Target, an acyl carrier protein from Streptomyces: MTKGYSTVVDILVDKFRCAEEELTPATTVEDVDLDSLAQVEFAITLENRIGRPFSEDQLTLDTTLGEIAAAVESSLSVGTSYEK

Starting binder, a nanobody of 126 residues: QVQLVESGGGLVQPGGSLRLSCAASGFESLPEPPRVIGWFRQAPGQGLEAVAAIDVSSGTPYYADSVKGRFTISRDNSKNTLYLQMNSLRAEDTAVYYCAAFLGERESLGRLLYYWGQGTLVTVSS

Structure prediction before any mutation:
């Protein structure tokens, strides 16, 4: 379990009351089944956590939690020029 | 141009009520209507929290669990005004409340385009 993935899971469990056992890296945003308010709040929360907006293609209903975790992992590298 | 102007904040005791208003203008000039409009709040030192919203296409209201049964969102289309009736207020409801509109394509959450008001402070203290 990466720090990026655990961060995404913690947000979904703590803030959106998702069942942790139903979340996997292959789970899509759509599979999480958030209502319209929760979807927007989730996206805002993620962007605040990584300090920059996602591009339109990087965060869609088809994006997986694993893909989101990779973006978060890059931001957790804390001011270094890490690849991905 | 798009403007959102909040009003109705203030100091109130626990158990009290406040009604927030958000006057909206300029959305008719946009190439697409807002997808979600609603109220968000931010307490000092904390992240932004969704409070209540209306899905524009369905008209369905949504509420955070922490406010269900106490807060009511409504919209007056004739005045382009969004309301938040807040009853049974608690100290935990203390925050700056923002009226906000989210635009974007149906299936995309990236590059969220937000319009915010400047916020109105609600303080719940005995």
């Amino acid at each position: 379990m990466t720090k990026g993935y655990s961060t995404v899971v913690d947000i979904l469990v703590d803030k959106f009351r998702c069942a942790e056992e139903e979340l996997t890296p292959a789970t899509t945003v759509e599979d999480v089944d958030l209502d319209s308010l929760a979807q927007v709040e989730f996206a805002i929360t993620l962007e605040n956590r990584i300090g920059r907006p996602f591009s339109e293609d990087q965060l869609t209903l088809d994006t997986t939690l694993g893909e989101i975790a990779a973006a978060v992992e890059s931001s957790l590298s804390v001011g270094t020029s890490y690849e991905k | 141009q798009v403007q959102l102007v909040e009003s109705g904040g203030g100091l109130v005791q626990p158990g009290g009520s406040l009604r927030l208003s958000c006057a909206a203008s300029g959305f008719e000039s946009l190439p697409e209507p807002p997808r979600v409009i609603g109220w968000f709040r931010q307490a000092p030192g904390q992240g932004l929290e969704a409070v209540a919203a209306i899905d524009v296409s369905s008209g369905t209201p949504y509420y955070a669990d922490s406010v269900k049964g106490r807060f009511t969102i409504s919209r007056d289309n004739s005045k382009n005004t969004l309301y938040l009736q807040m009853n049974s207020l608690r100290a935990e409801d203390t925050a700056v409340y923002y009226c906000a509109a989210f635009l974007g394509e149906r299936e995309s959450l990236g590059r969220l385009l937000y319009y915010w008001g400047q916020g109105t402070l609600v303080t719940v203290s005995s």

The target site is largely helical. Its nonpolar residues, including Leu37, Val40, Ala43 and Ile44, lie among acidic ones such as Glu30, Glu41 and Glu47, beside a stretch from Phe54 to Asp62 that is mostly loop. All structures and binding effects here come from computation, not measurement. Numbering is sequential along each chain and follows no antibody scheme. Every edit is in the binder, and each mutant is compared with its parent, the best design so far.

What does E107V do in CDR3, given that the starting pose is too uncertain to assign Glu107 any contacts?

Prediction: The mutant ranks lower. Its pose is also uncertain, so no contact explains the drop.

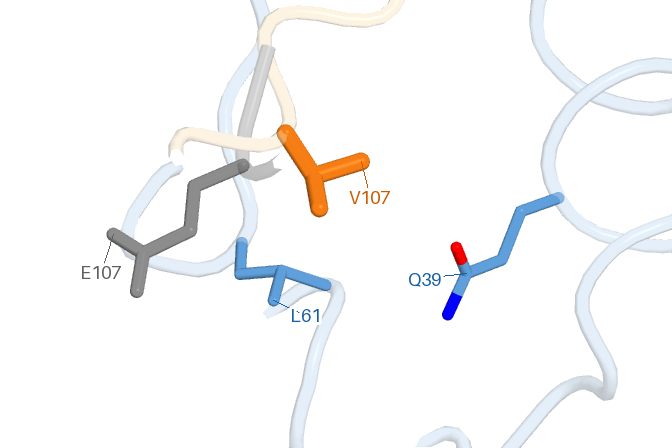
E107V, with the old side chain in gray, the new one in orange, and target Gln39 and Leu61 in blue. Each close-up shows one of several predicted models, with close polar atoms joined by dashes; the text follows the consensus of the predictions, so the two can differ.

How do R35S in CDR1 and L109N in CDR3 fare together? Neither original residue can be reliably placed against the target.

Prediction: This pair ranks lower, and the start remains the parent. No dependable pose emerges, and the edits' effects cannot be separated.

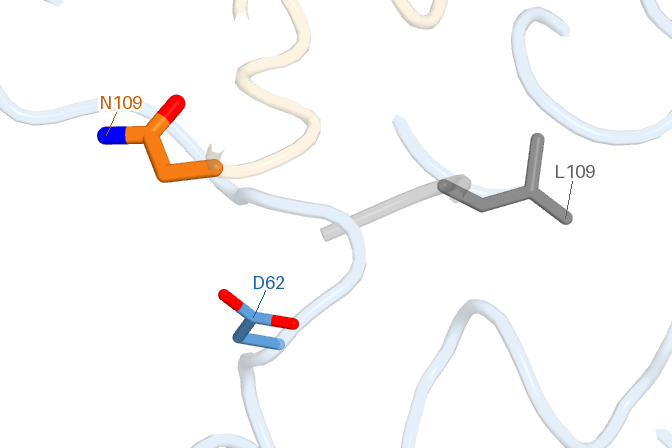
L109N near target Asp62, with the old binder laid onto the new pose.

Glu107 and Arg111 in CDR3 likewise have no assignable partners. What follows from E107R with R111G?

Prediction: Ranking higher, this mutant becomes the parent. A defined pose appears, in which Arg107 forms salt bridges with target Glu30 and Asp62 and rests against target Leu61. Backbone hydrogen bonds join Arg107 to that leucine and Gly111 to target Phe54. Complementary charge and glycine's flexibility may both help, though neither edit is tested alone.

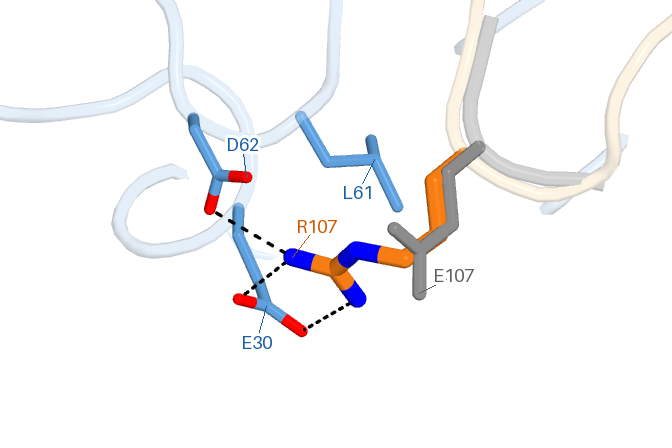
E107R with target Glu30, Leu61 and Asp62.

In CDR1, Val36 lies against target Val40. What happens with V36L?

Prediction: It ranks far higher and is carried forward. Leu36 still meets target Val40, while binder Asp55 loses a hydrogen bond to target Ser36. The longer side chain may fit the nonpolar surface better, but the contacts do not explain so large a gain.

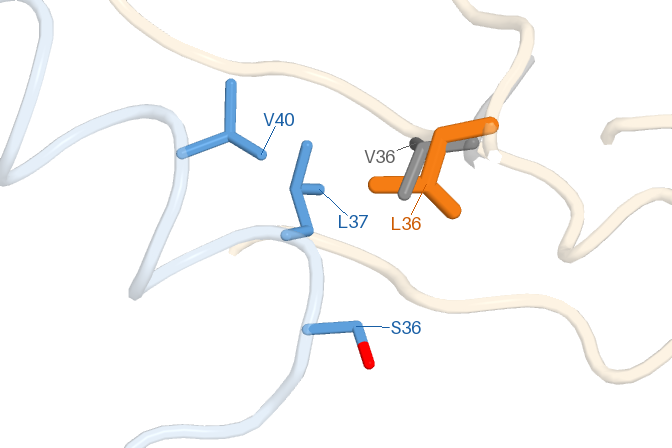
V36L with target Ser36, Leu37 and Val40.

CDR3's Leu109 touches target Gln39 and Leu59, sharing a backbone hydrogen bond with the latter, while Leu112 grazes target Val40. Where does L109S with L112D rank?

Prediction: Far lower than the parent. Neither new residue keeps a lasting contact. Binder Ala53 also leaves target Leu37, and Arg107 loses its salt bridge to target Glu30. Replacing the leucines with polar residues probably removes hydrophobic support from the loop, although either edit could dominate.

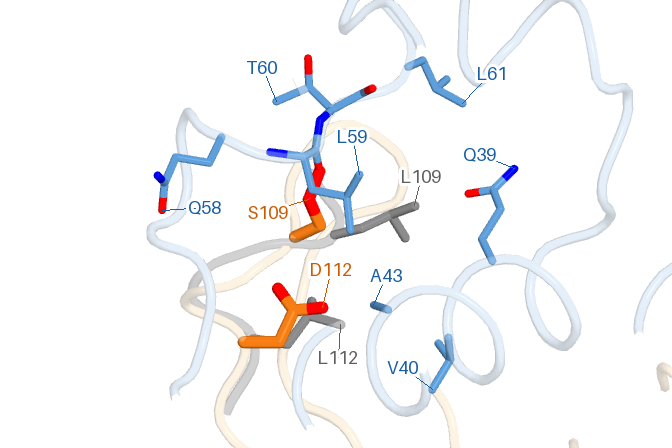
L109S and L112D with target residues including Gln39, Val40 and Leu59.

What is the effect of L36R, at the CDR1 position that contacts target Val40?

Prediction: The arginine mutant ranks far lower. Arg36 retains that contact and hydrogen-bonds to target Ser36, but binder Phe40 and Ala53 lose touch with target Leu37. A long, charged side chain seems to disrupt the neighboring nonpolar packing.

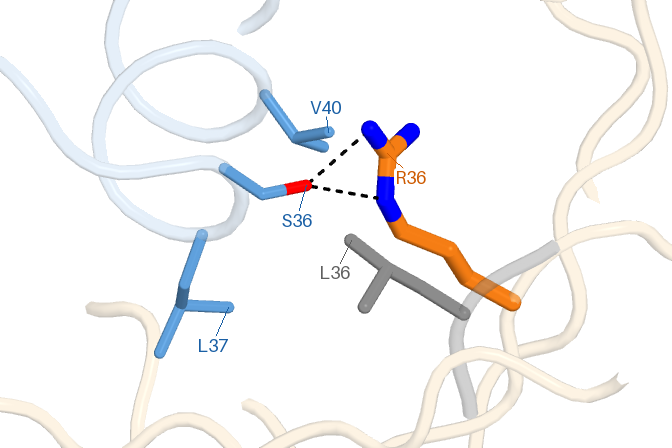
L36R with target Ser36, Leu37 and Val40.

Tyr114 in CDR3 rests on target Ile44. How does Y114I compare?

Prediction: It ranks higher, so Ile114 joins Leu36, Arg107 and Gly111 in the parent. The contact with target Ile44 persists, and binder Leu112 now settles against target Val40. A smaller aliphatic side chain may let the loop sit closer to the helix.

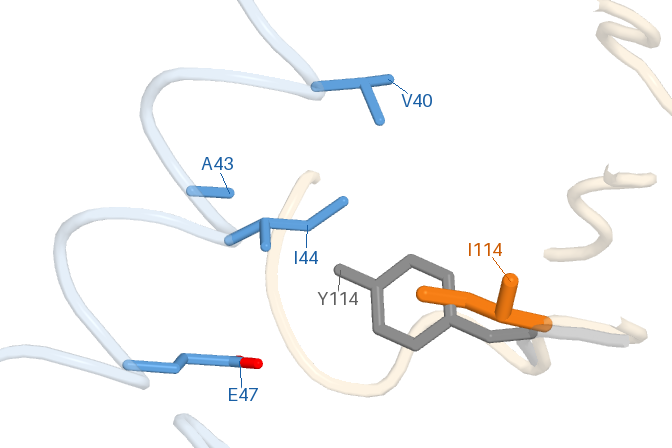
Y114I with target Val40, Ala43, Ile44 and Glu47.

Leu109 now contacts target Gln39, Val40, Leu59 and Leu61. What comes of moving its branch point with L109I?

Prediction: The rank is essentially unchanged, and the parent keeps leucine. Ile109 preserves the backbone bond to target Leu59 and trades target Val40 for Val29 and Ala43. Nearby hydrogen bonds rearrange, and Leu112 loses its packing, so gains and losses plausibly cancel.

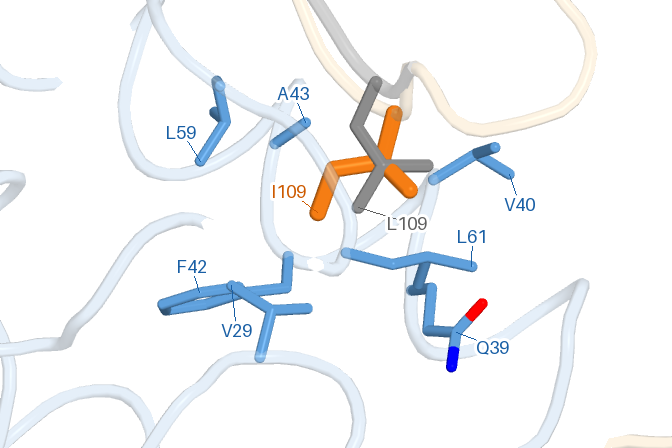
L109I with target residues including Val29, Val40, Ala43 and Leu59.

Binder Leu36 touches target Leu37 and Val40, and Tyr62 in CDR2 covers target Asp35, Ser36 and Leu37. What do L36Y and Y62I do together?

Prediction: Together they rank lower. Tyr36 exchanges leucine's packing for a hydrogen bond to target Ser36, a residue that Ile62 no longer reaches. Reduced packing is a likely cause, but it cannot be pinned on one edit.

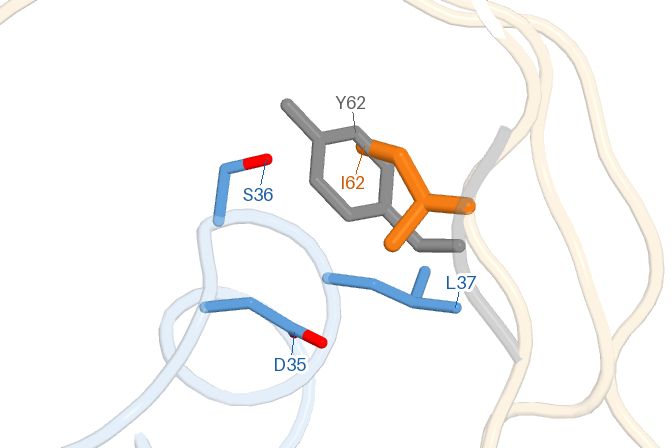
Y62I with target Asp35, Ser36 and Leu37.

Gly110 in CDR3 shares a backbone hydrogen bond with target Leu59. What if G110I gives it a side chain?

Prediction: The result ranks far lower. Ile110 contacts target Ala43, Glu47 and Leu59, but its backbone bond disappears, as do the bonds from Ser108 to target Leu59 and from Gly111 to target Phe54. The added bulk probably pries the backbones apart.

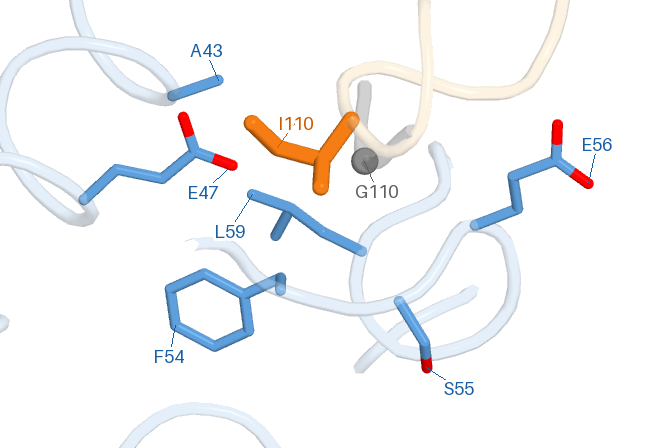
G110I with target residues including Ala43, Glu47, Phe54 and Leu59.

Ser108 in CDR3 hydrogen-bonds to the target backbone at Glu56 and Leu59. How does S108K fare?

Prediction: It ranks about level with the parent, which stays. Lys108 lies along target Glu56 and forms a salt bridge with it, while binder Glu105 is no longer close to that like charge. These changes may just offset the loss of serine's bonds.

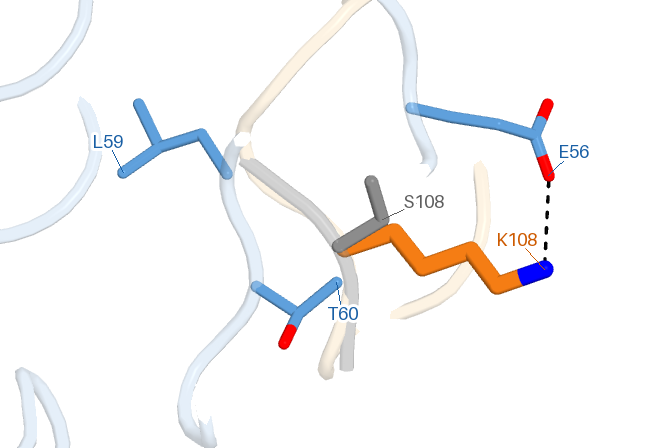
S108K with target Glu56, Leu59 and Thr60.

CDR3's Phe102 sits against target Val40. What does adding a hydroxyl through F102Y do?

Prediction: Tyrosine ranks lower. Its ring still meets target Val40, but binder Leu112 no longer does. The hydroxyl may be awkward to accommodate in this nonpolar cluster.

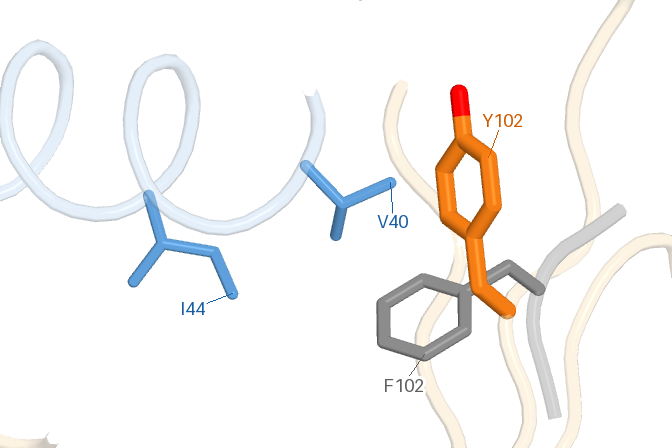
F102Y with target Val40 and Ile44.

How does L36I rank, when it puts an isomer in place of the leucine touching target Leu37 and Val40?

Prediction: Lower than the parent. Ile36 only brushes target Ser36 and Val40, and binder Phe40 loses contact with target Glu41. Isoleucine, like the earlier valine, branches next to the backbone, which suggests that leucine's more distant branch reaches this surface better.

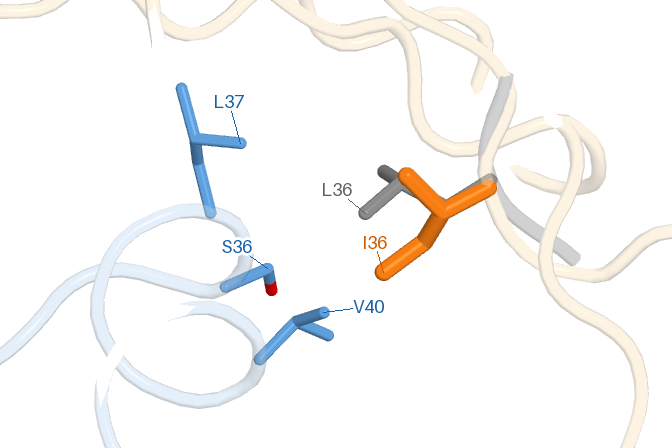
L36I with target Ser36, Leu37 and Val40.

Arg107 pairs with target Glu30 and Asp62 and contacts target Leu61, while Gly110 bonds to target Leu59. What results from R107K with G110R?

Prediction: This combination ranks far lower. Lys107 keeps the bridge to target Asp62 and the backbone bond to target Leu61 but loses target Glu30. Arg110 gains a salt bridge to target Glu47 at the expense of its backbone bond, and Ser108 loses its hydrogen bonds too. This mutant alone cannot show which edit is responsible.

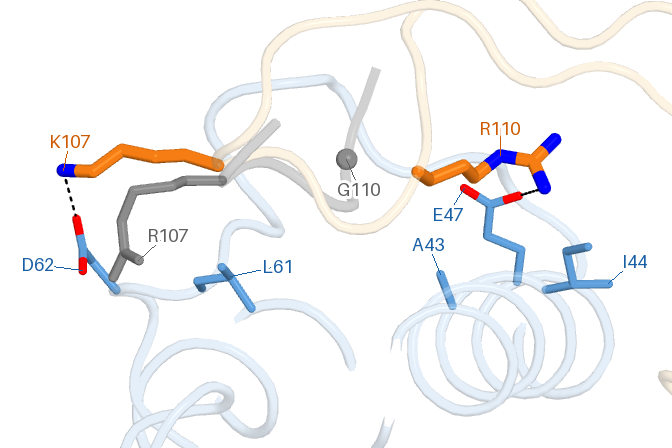
G110R and R107K near target Ala43, Glu47, Leu61 and Asp62, with the old binder laid onto the new pose.

What about G110R alone, again replacing the glycine bonded to target Leu59?

Prediction: It too ranks far lower, so this edit suffices for a large drop and the effect of R107K stays unresolved. Arg110 pairs with target Glu47 and hydrogen-bonds to target Phe54, yet binder positions 108, 110 and 111 lose the same bonds as with G110I. Similar damage from such different side chains points to a lack of room.

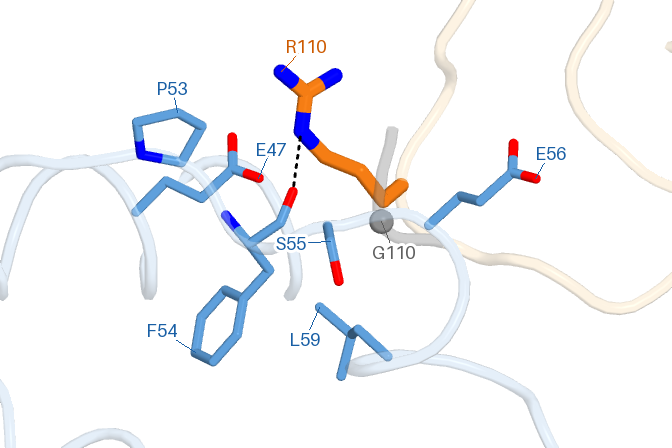
G110R with target residues including Glu47, Phe54, Glu56 and Leu59.

Where does R107S with L109M rank? It replaces the arginine bridging target Glu30 and Asp62 and the leucine among target Gln39, Val40, Leu59 and Leu61.

Prediction: The pair ranks lower. Both positions keep their backbone bonds, but Ser107 makes no salt bridge, and Met109 leaves target Val40 while reaching target Val29 and Thr60. Lost charge pairing is a plausible cause, though methionine may contribute.

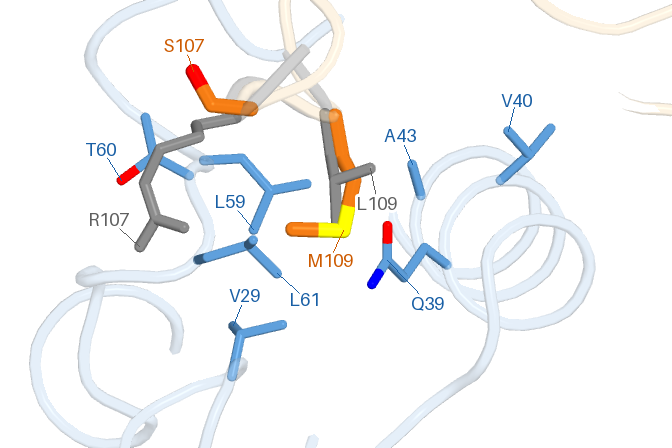
L109M and R107S with target residues including Val29, Val40, Thr60 and Leu61.

What does L109W do, placing an indole where leucine meets target Gln39, Val40, Leu59 and Leu61?

Prediction: Tryptophan ranks far lower. It keeps the backbone bond and most of leucine's partners but loses target Leu61, and binder Ala53 separates from target Leu37. The ring is probably too large to fit without shifting the binder.

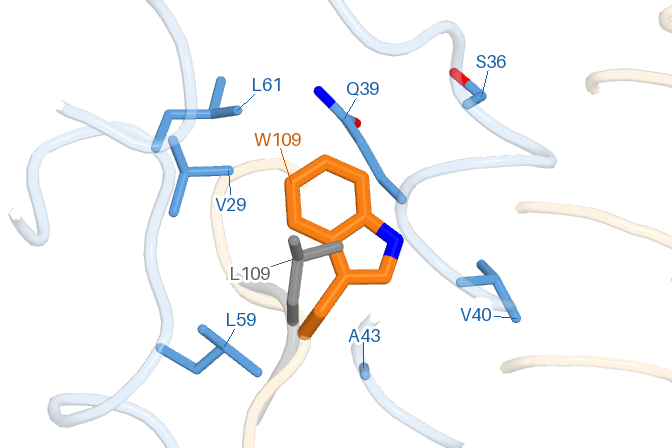
L109W with target residues including Gln39, Val40, Leu59 and Leu61.

The best design of the series carries V36L, E107R, R111G and Y114I. It ranks far higher than the start, and its interface is predicted with confidence.

Its sequence: QVQLVESGGGLVQPGGSLRLSCAASGFESLPEPPRLIGWFRQAPGQGLEAVAAIDVSSGTPYYADSVKGRFTISRDNSKNTLYLQMNSLRAEDTAVYYCAAFLGERRSLGGLLIYWGQGTLVTVSS

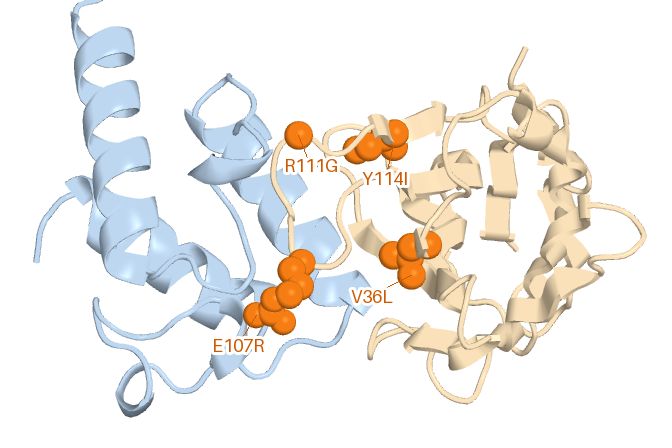
The whole final complex, with the target in pale blue, the binder in pale orange, and side chains that differ from the start as orange spheres.

The predictions favor a binder that covers the target's Leu37, Val40 and Ile44 with well-fitted, largely nonpolar side chains. Among the residues tried, that means leucine at binder position 36, phenylalanine at 102 and isoleucine at 114. Binder Phe40, Ala50, Ala53, Tyr62 and Leu112 complete this modelled surface, though none is tested alone.

They also favor a CDR3 that hydrogen-bonds along the target backbone at Phe54, Leu59 and Leu61. Binder position 110 does best as glycine, 109 accepts leucine or isoleucine, and 108 tolerates serine or lysine. Arg107, facing target Glu30 and Asp62, is favored jointly with Gly111.

The changes to avoid in the binder are bulk at 110, tryptophan at 109, arginine or early branching at 36, tyrosine at 102, and probably polar replacements for the CDR3 leucines. In these models, a new salt bridge or hydrogen bond does not make up for disturbing the nonpolar packing or the pairing of the backbones.